Minibinder design against mouse lymphocyte antigen 6F

The target is lymphocyte antigen 6F from Mus musculus.

Target sequence: LECYNCLGVSLGIACKSITCPYPDAVCISQQVELIVDSQRRKVKNKLCFPFCPANLENMEILGTTVNVNTSCCKEDLCNAPFSTGG

Starting binder sequence: NFMVDKLLALVRAAPAKHLATIAIIAVAFIVNLPSKEERLRYFRELLSILRARAEEARRAVEADPGSAEKRLNLRRAKGTIEYVRYHYRQVQNQ

Backbone model:
């Protein structure tokens, strides 16, 4: 399985691909929002992972709010680079 | 690094079902740190945390062998460790 792999990137940077090193891997597209000390941070990830992780809706841990939208797919390069049109 | 320290604390405290998601976020911040030595140090700390979480999951399975949920938690902790080890090795080879 081949997936795009780019972590915490700005949208203007080309996202390279890797061959997944895990059996039964999934490709992931993930959008993260963190609120730390009243500061909002947005992170976008494309990755290869051994399983599909759970979505995480506005969970507060240790004063930090975490909101994560995760999309999983199992075809080569299916977690396409972030769309420029949305 | 303040943000990475916060995320590692979150990995320690996260519910088992969200362990992987928080760990992925931590890795994303670690790989973007400017110092190779700092990246390696944080990866070692993250792996230490995850190994402790996997040990907790293993003991939970031993205490309740019939629980599919606890077996799944253990399997997912192990997979999360493999993910983090992959990125750690990439930094070691830079």
């Amino acid at each position: 399985l081949e997936c795009y792999n780019c972590l915490g990137v700005s949208l203007g940077i080309a996202c390279k691909s890797i061959t997944c090193p895990y059996p039964d891997a999934v490709c992931i597209s993930q959008q993260v929002e963190l609120i730390v000390d009243s500061q909002r941070r947005k992170v976008k990830n494309k990755l290869c992972f051994p399983f599909c992780p759970a979505n995480l809706e506005n969970m507060e841990i240790l004063g930090t709010t975490v909101n994560v939208n995760t999309s999983c797919c199992k075809e080569d390069l299916c977690n396409a680079p972030f769309s420029t049109g949305g | 690094n303040f943000m990475v320290d916060k995320l590692l604390a979150l990995v320690r405290a996260a519910p088992a079902k969200h362990l992987a998601t928080i760990a992925i976020i931590a890795v994303a911040f670690i790989v973007n740190l400017p110092s190779k030595e700092e990246r390696l140090r944080y990866f070692r700390e993250l792996l230490s945390i995850l190994r402790a979480r996997a040990e907790e999951a293993r003991r939970a399975v031993e205490a309740d062998p019939g629980s599919a949920e606890k077996r799944l938690n253990l399997r997912r902790a192990k997979g999360t460790i493999e993910y983090v080890r992959y990125h750690y090795r990439q930094v070691q080879n830079q």

Every structure here is modeled and every binding outcome is a prediction drawn from those models, with nothing measured.

Step 1. In a word, the prediction for N32Q is neutral. On the binder's second helix, N32 hydrogen bonds to the backbone of target L7. Glutamine, one carbon longer, bonds to the backbone of neighboring G8 instead and rests against it. This looks like an even trade, and the starting design stays.

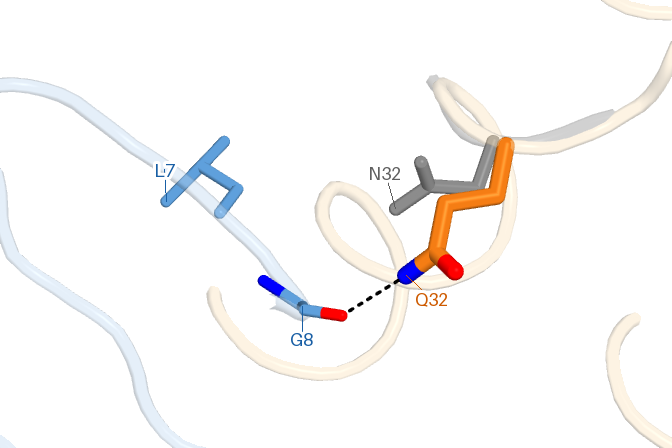
N32Q beside target L7 and G8, with the old side chain in gray, the new one in orange and target residues in blue. Only one of the repeated predictions is pictured each time, with dashes for its possible hydrogen bonds; the text counts only contacts that most of the models share.

Step 2. With L74W in place, the target is predicted to be engaged slightly better than by the starting design. Neither leucine nor tryptophan at this position on the binder's fourth helix makes a lasting contact with the target, so the contacts do not explain the gain. L74W is carried forward.

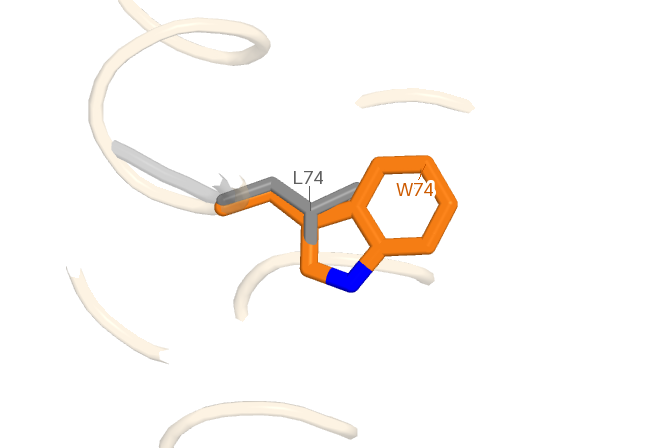
L74W, with no target residue near enough to be drawn.

Step 3. The Y83F mutant is expected to bind more avidly than the best design so far. Both rings lie against target Y22, L47 and F49 from the fourth helix, and they differ only by a hydroxyl. This largely nonpolar patch probably prefers a ring with no polar group to bury. Y83F is kept alongside L74W.

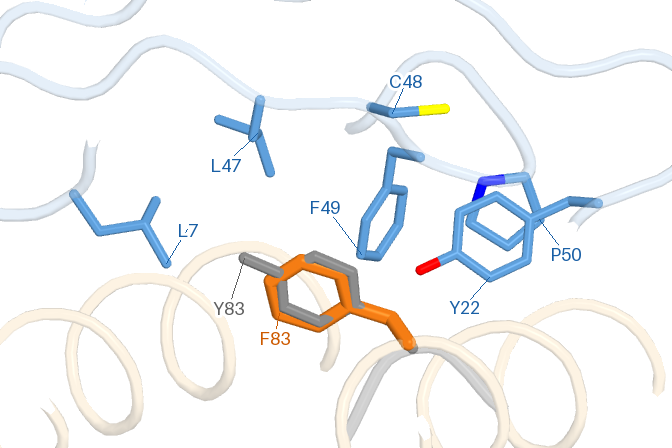
Y83F among target L7, Y22, L47, C48, F49 and P50.

Step 4. Summed up briefly, the prediction for I24Y/G79V/E82V is far worse. On the second helix, I24 covers target L47 and F49, whereas tyrosine leaves them to hydrogen bond with target Q30. On the fourth helix, V79 settles against target F51 and V82 loses the glutamate's contact with target Y22. Giving up nonpolar packing at binder position 24 is a plausible cost, but no mutation is isolated. None is kept.

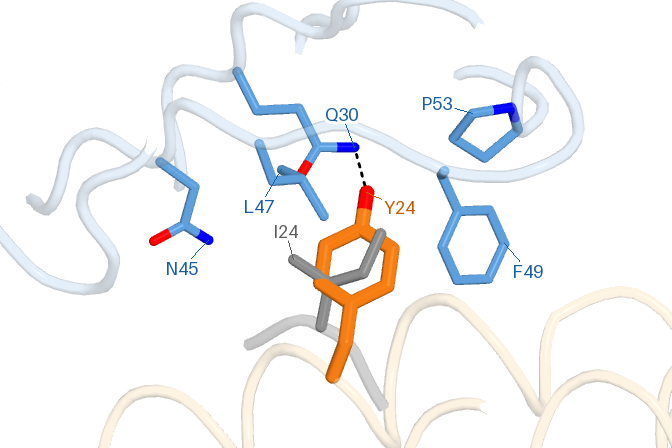
I24Y with target Q30, N45, L47, F49 and P53.

Step 5. With A14F/H18I/Y86F in place, modeled engagement is worse than for the best design so far. Binder loop residue 14 goes from grazing target I61 to lying against both M59 and I61. On the second helix, I18 retains target L56 and M59, and on the fourth, F86 retains target I18 and P21. The lost polar groups of histidine and tyrosine may matter, but the contacts offer no clear cause. The set is dropped.

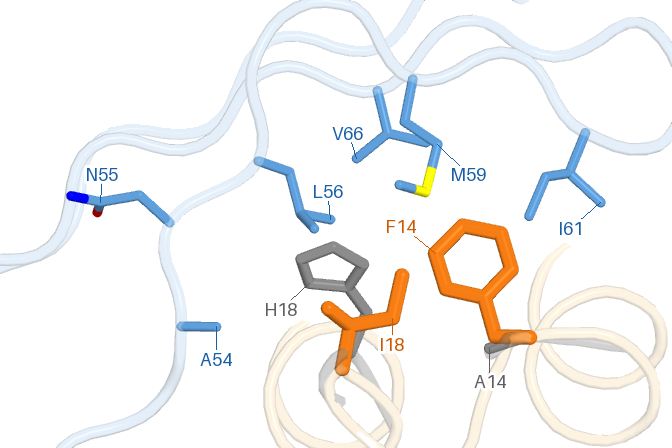
H18I and A14F near target A54, N55, L56, M59, I61 and V66.

Step 6. The A20L/A28Y/N32T mutant is predicted to bind far less avidly than the best design so far. All three sit on the second helix. Binder L20 keeps target F49 and F51, Y28 spreads from target L7 onto G8 and V43, and T32 loses the hydrogen bond to the target's L7 backbone. Binder T21 also loses its bond to target A54. Larger residues in place of the alanines may lift the helix away, though their effect cannot be separated from that of N32T. All are discarded.

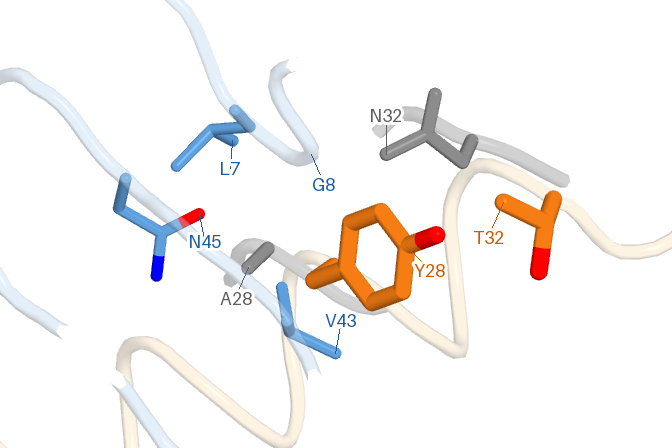
A28Y and N32T beside target L7, G8, V43 and N45.

Step 7. The one-word forecast for G79F is worse. Glycine on the fourth helix only brushes target P50 and F51, while phenylalanine presses against both. Elsewhere, binder I25 and F29 lose target L34 and V43 respectively, and binder K6 loses its hydrogen bond to the target's L62 backbone. The ring may win its local contact by shifting the rest of the binder. G79 stays.

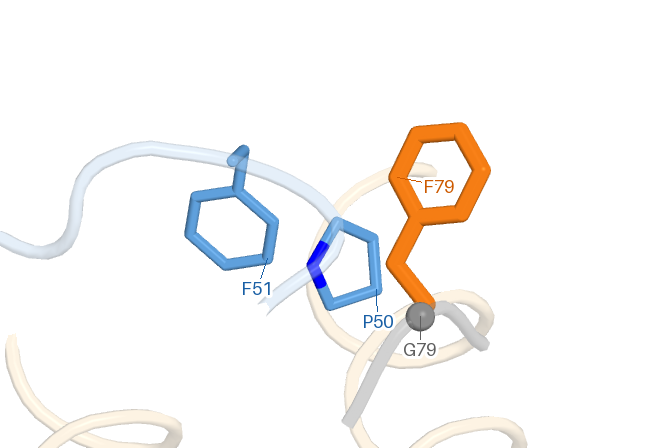
G79F next to target P50 and F51.

Step 8. With A9W/H18T/T80W, the target is expected to be held less well than by the best design so far. W9 on the first helix still only grazes target L62, and W80 on the fourth only skims target F49, P50 and F51. Binder T18 keeps target L56 and M59. The tryptophans thus add bulk with little packing, while binder L10, A13 and I22 lose target T64, L62 and V66 respectively. The cost cannot be assigned to one mutation, and none is kept.

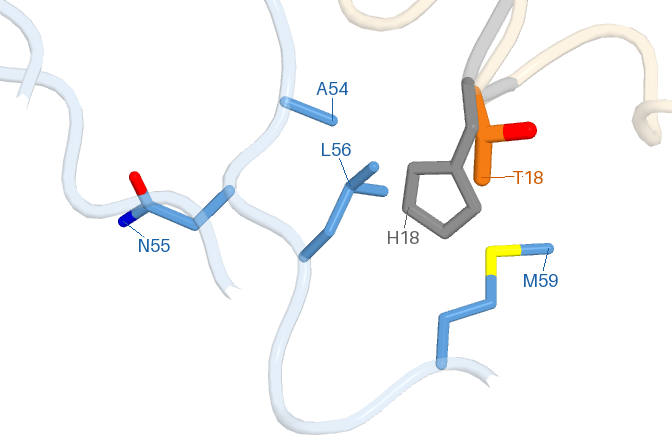
H18T with target A54, N55, L56 and M59.

Step 9. The L10A/H18M/A20Q mutant should, by the model, bind far less avidly than the best design so far. L10 on the first helix fits against target I61, L62 and T64, and alanine holds none of them. Binder F2 and M3 also leave target V36. Binder M18 and Q20 keep their predecessors' partners, with Q20 adding target P53. A lost anchor for the first helix is a reasonable reading, although a polar amide against target F49 and F51 could also hurt. The set is rejected.

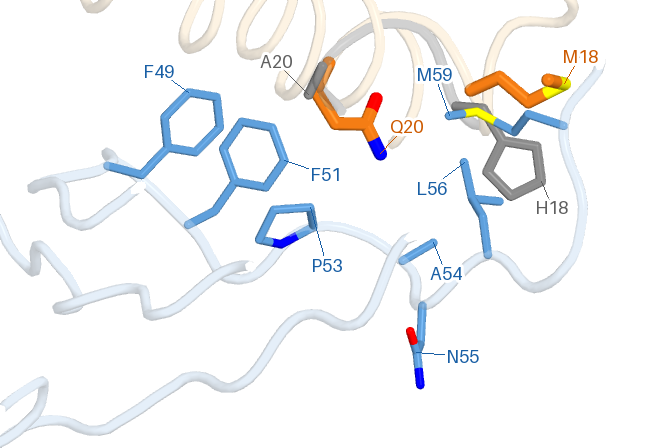
A20Q and H18M near target F49, F51, P53, L56 and M59.

Step 10. In short, R76F is predicted to be slightly worse. Arginine and phenylalanine both lean on target F51 from the fourth helix, so the ring gains no new partner. Binder K6 loses its hydrogen bond to target L62, although that need not be the cause. R76 stays.

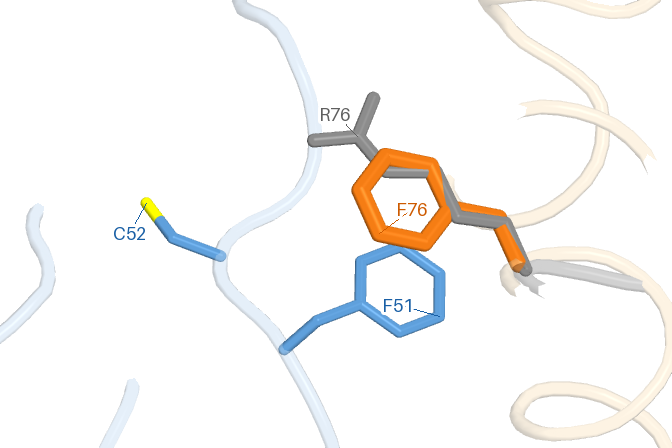
R76F beside target F51 and C52.

Step 11. With T80W alone, predicted engagement is worse than for the best design so far. Threonine lightly touches target F49 and F51. Tryptophan sits more firmly on F51, but binder I22 and I25 lose target V66 and L34 respectively. As with G79F, bulk on this part of the fourth helix seems to disturb the seating of the second. T80 stays.

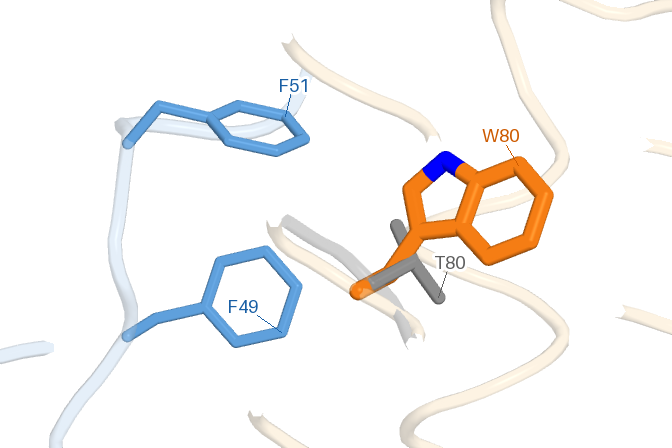
T80W with target F49 and F51.

Step 12. The M3E mutant is expected to bind about as avidly as the best design so far. Methionine, near the start of the first helix, lies against target V36 and R41. Glutamate exchanges that packing for a salt bridge to R41. The charge pair apparently makes up for the lost nonpolar contact and no more, so M3 stays.

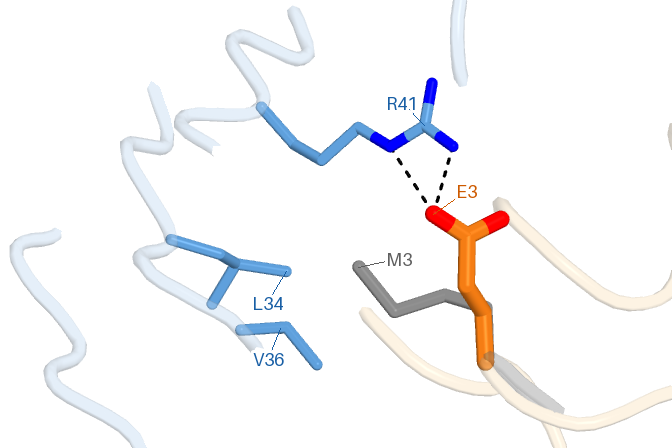
M3E near target L34, V36 and R41.

Step 13. One word covers the prediction for R76N: neutral. Asparagine still contacts target F51, suggesting that arginine's charge and length are dispensable. The bond from binder K6 to target L62 disappears here too, so its loss alone is a poor explanation for step 10. This position may mildly prefer a polar residue. The mutation is not adopted.

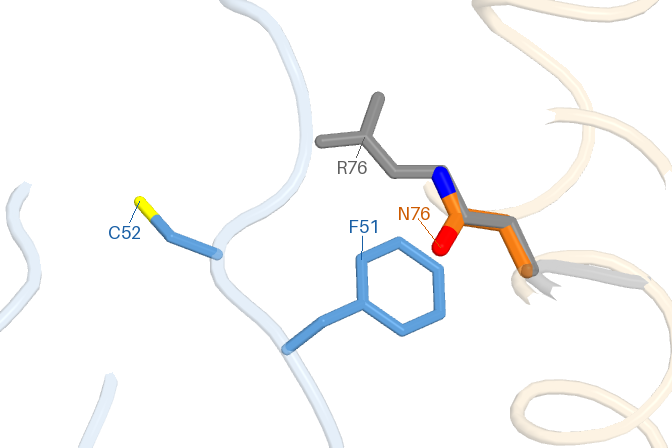
R76N beside target F51 and C52.

Step 14. With F83W in place, the model has the target engaged about as well as by the best design so far. Tryptophan keeps target Y22, L47 and F49, reaches target L7, and hydrogen bonds to the backbone of target C48. Meanwhile binder H87 loses target L7 and binder I25 loses target L34. The site appears to accept a larger ring whose polar group finds a partner, but without net gain, so F83 stays.

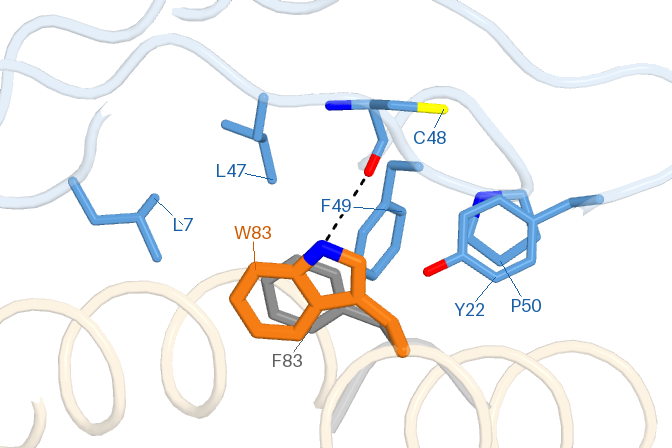
F83W among target L7, Y22, L47, C48, F49 and P50.

Step 15. The T80G/F83V/Y86A mutant is computed to bind far less avidly than the best design so far. Of the phenylalanine's partners, binder V83 retains only target F49. Binder A86 gives up target I18 and P21, and G80 scarcely reaches target F49. Stripping both rings from the fourth helix probably removes important packing, and glycine may also loosen the helix, but their shares are unknown. None is kept.

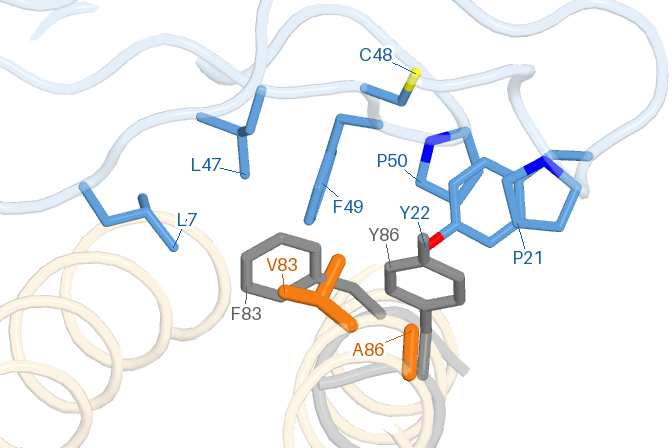
F83V and Y86A with target L7, P21, Y22, L47 and F49.

Step 16. Put briefly, the prediction for A14V/E82A/V91T is slightly better. In the binder loop, valine rests on target M59 and I61, where alanine only grazes I61. On the fourth helix, A82 keeps the contact with target Y22 while shedding a charge, and position 91 has no lasting target contact before or after. The added nonpolar packing may help, but F14 reaches the same partners in the unfavorable set of step 5, and no mutation can be credited alone. All three are carried forward.

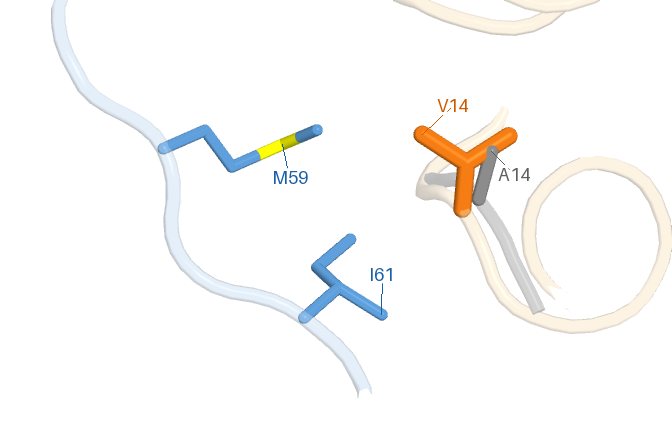
A14V next to target M59 and I61.

Step 17. With D64E in place, predicted engagement is about level with the best design so far. This binder loop position makes no lasting target contact with either side chain, and the charge is unchanged, which fits the lack of effect. D64 stays.

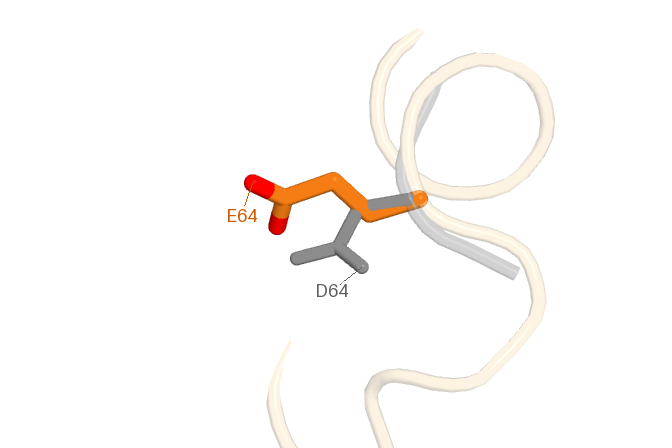
D64E, with no target residue close enough to appear.

Step 18. The I22Y mutant is predicted to bind much as the best design so far does. On the second helix, isoleucine touches target V66, and tyrosine adds target L56. Binder P15 and I25 regain target M59 and L34 respectively, but binder F2 leaves target V36 and K6 loses its bond to target L62. Gains and losses seem to cancel, and I22 stays.

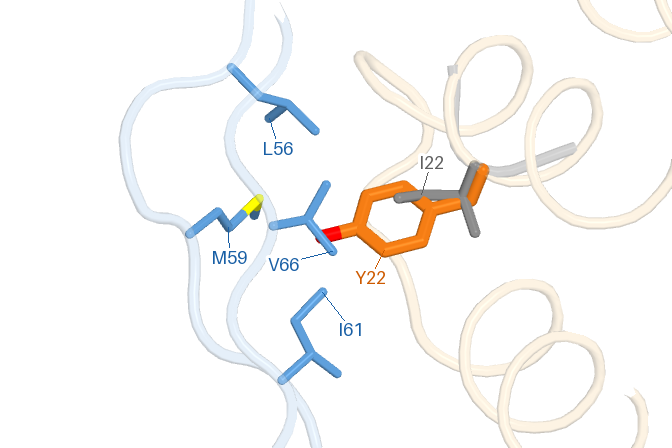
I22Y among target L56, M59, I61 and V66.

The best design overall is L74W/Y83F/A14V/E82A/V91T. It is predicted to bind far better than the starting design, and its interface is modeled with confidence.

Final binder sequence: NFMVDKLLALVRAVPAKHLATIAIIAVAFIVNLPSKEERLRYFRELLSILRARAEEARRAVEADPGSAEKRLNWRRAKGTIAFVRYHYRQTQNQ

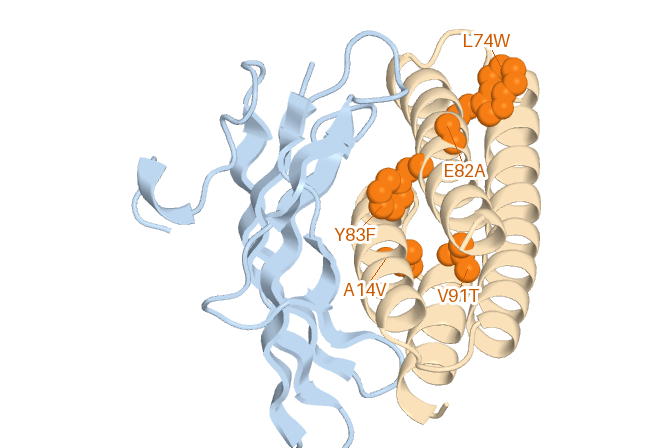
The whole final complex, with the target in pale blue, the binder in pale orange and side chains that differ from the start as orange spheres.

The predictions favor a mostly nonpolar, closely fitted binder face. Target Y22, L47 and F49 are best met by an aromatic residue at binder position 83, where phenylalanine beats tyrosine and tryptophan does about as well as phenylalanine. Nearby, the favored design keeps I24 on target L47 and F49, and Y86 on target I18 and P21. Across target L56, M59, I61, L62 and T64, it uses L10, V14 and H18. Positions 10, 14, 18, 24 and 86 are changed only in combinations, so their individual preferences are less certain.

Binder T21 and N32 supply hydrogen bonds to the target backbone, with glutamine serving equally at 32. The models also tolerate glutamate at binder position 3, tyrosine at 22 and asparagine at 76, and slightly favor W74 for reasons the contacts do not reveal.

The predictions disfavor large aromatics at binder positions 79 and 80, facing target F51. They also disfavor combinations that shrink binder L10 or F83 and Y86, or that enlarge A20, I24 or A28. A bigger side chain often gains a local contact while others vanish elsewhere, so each mutation needs judging across the whole interface.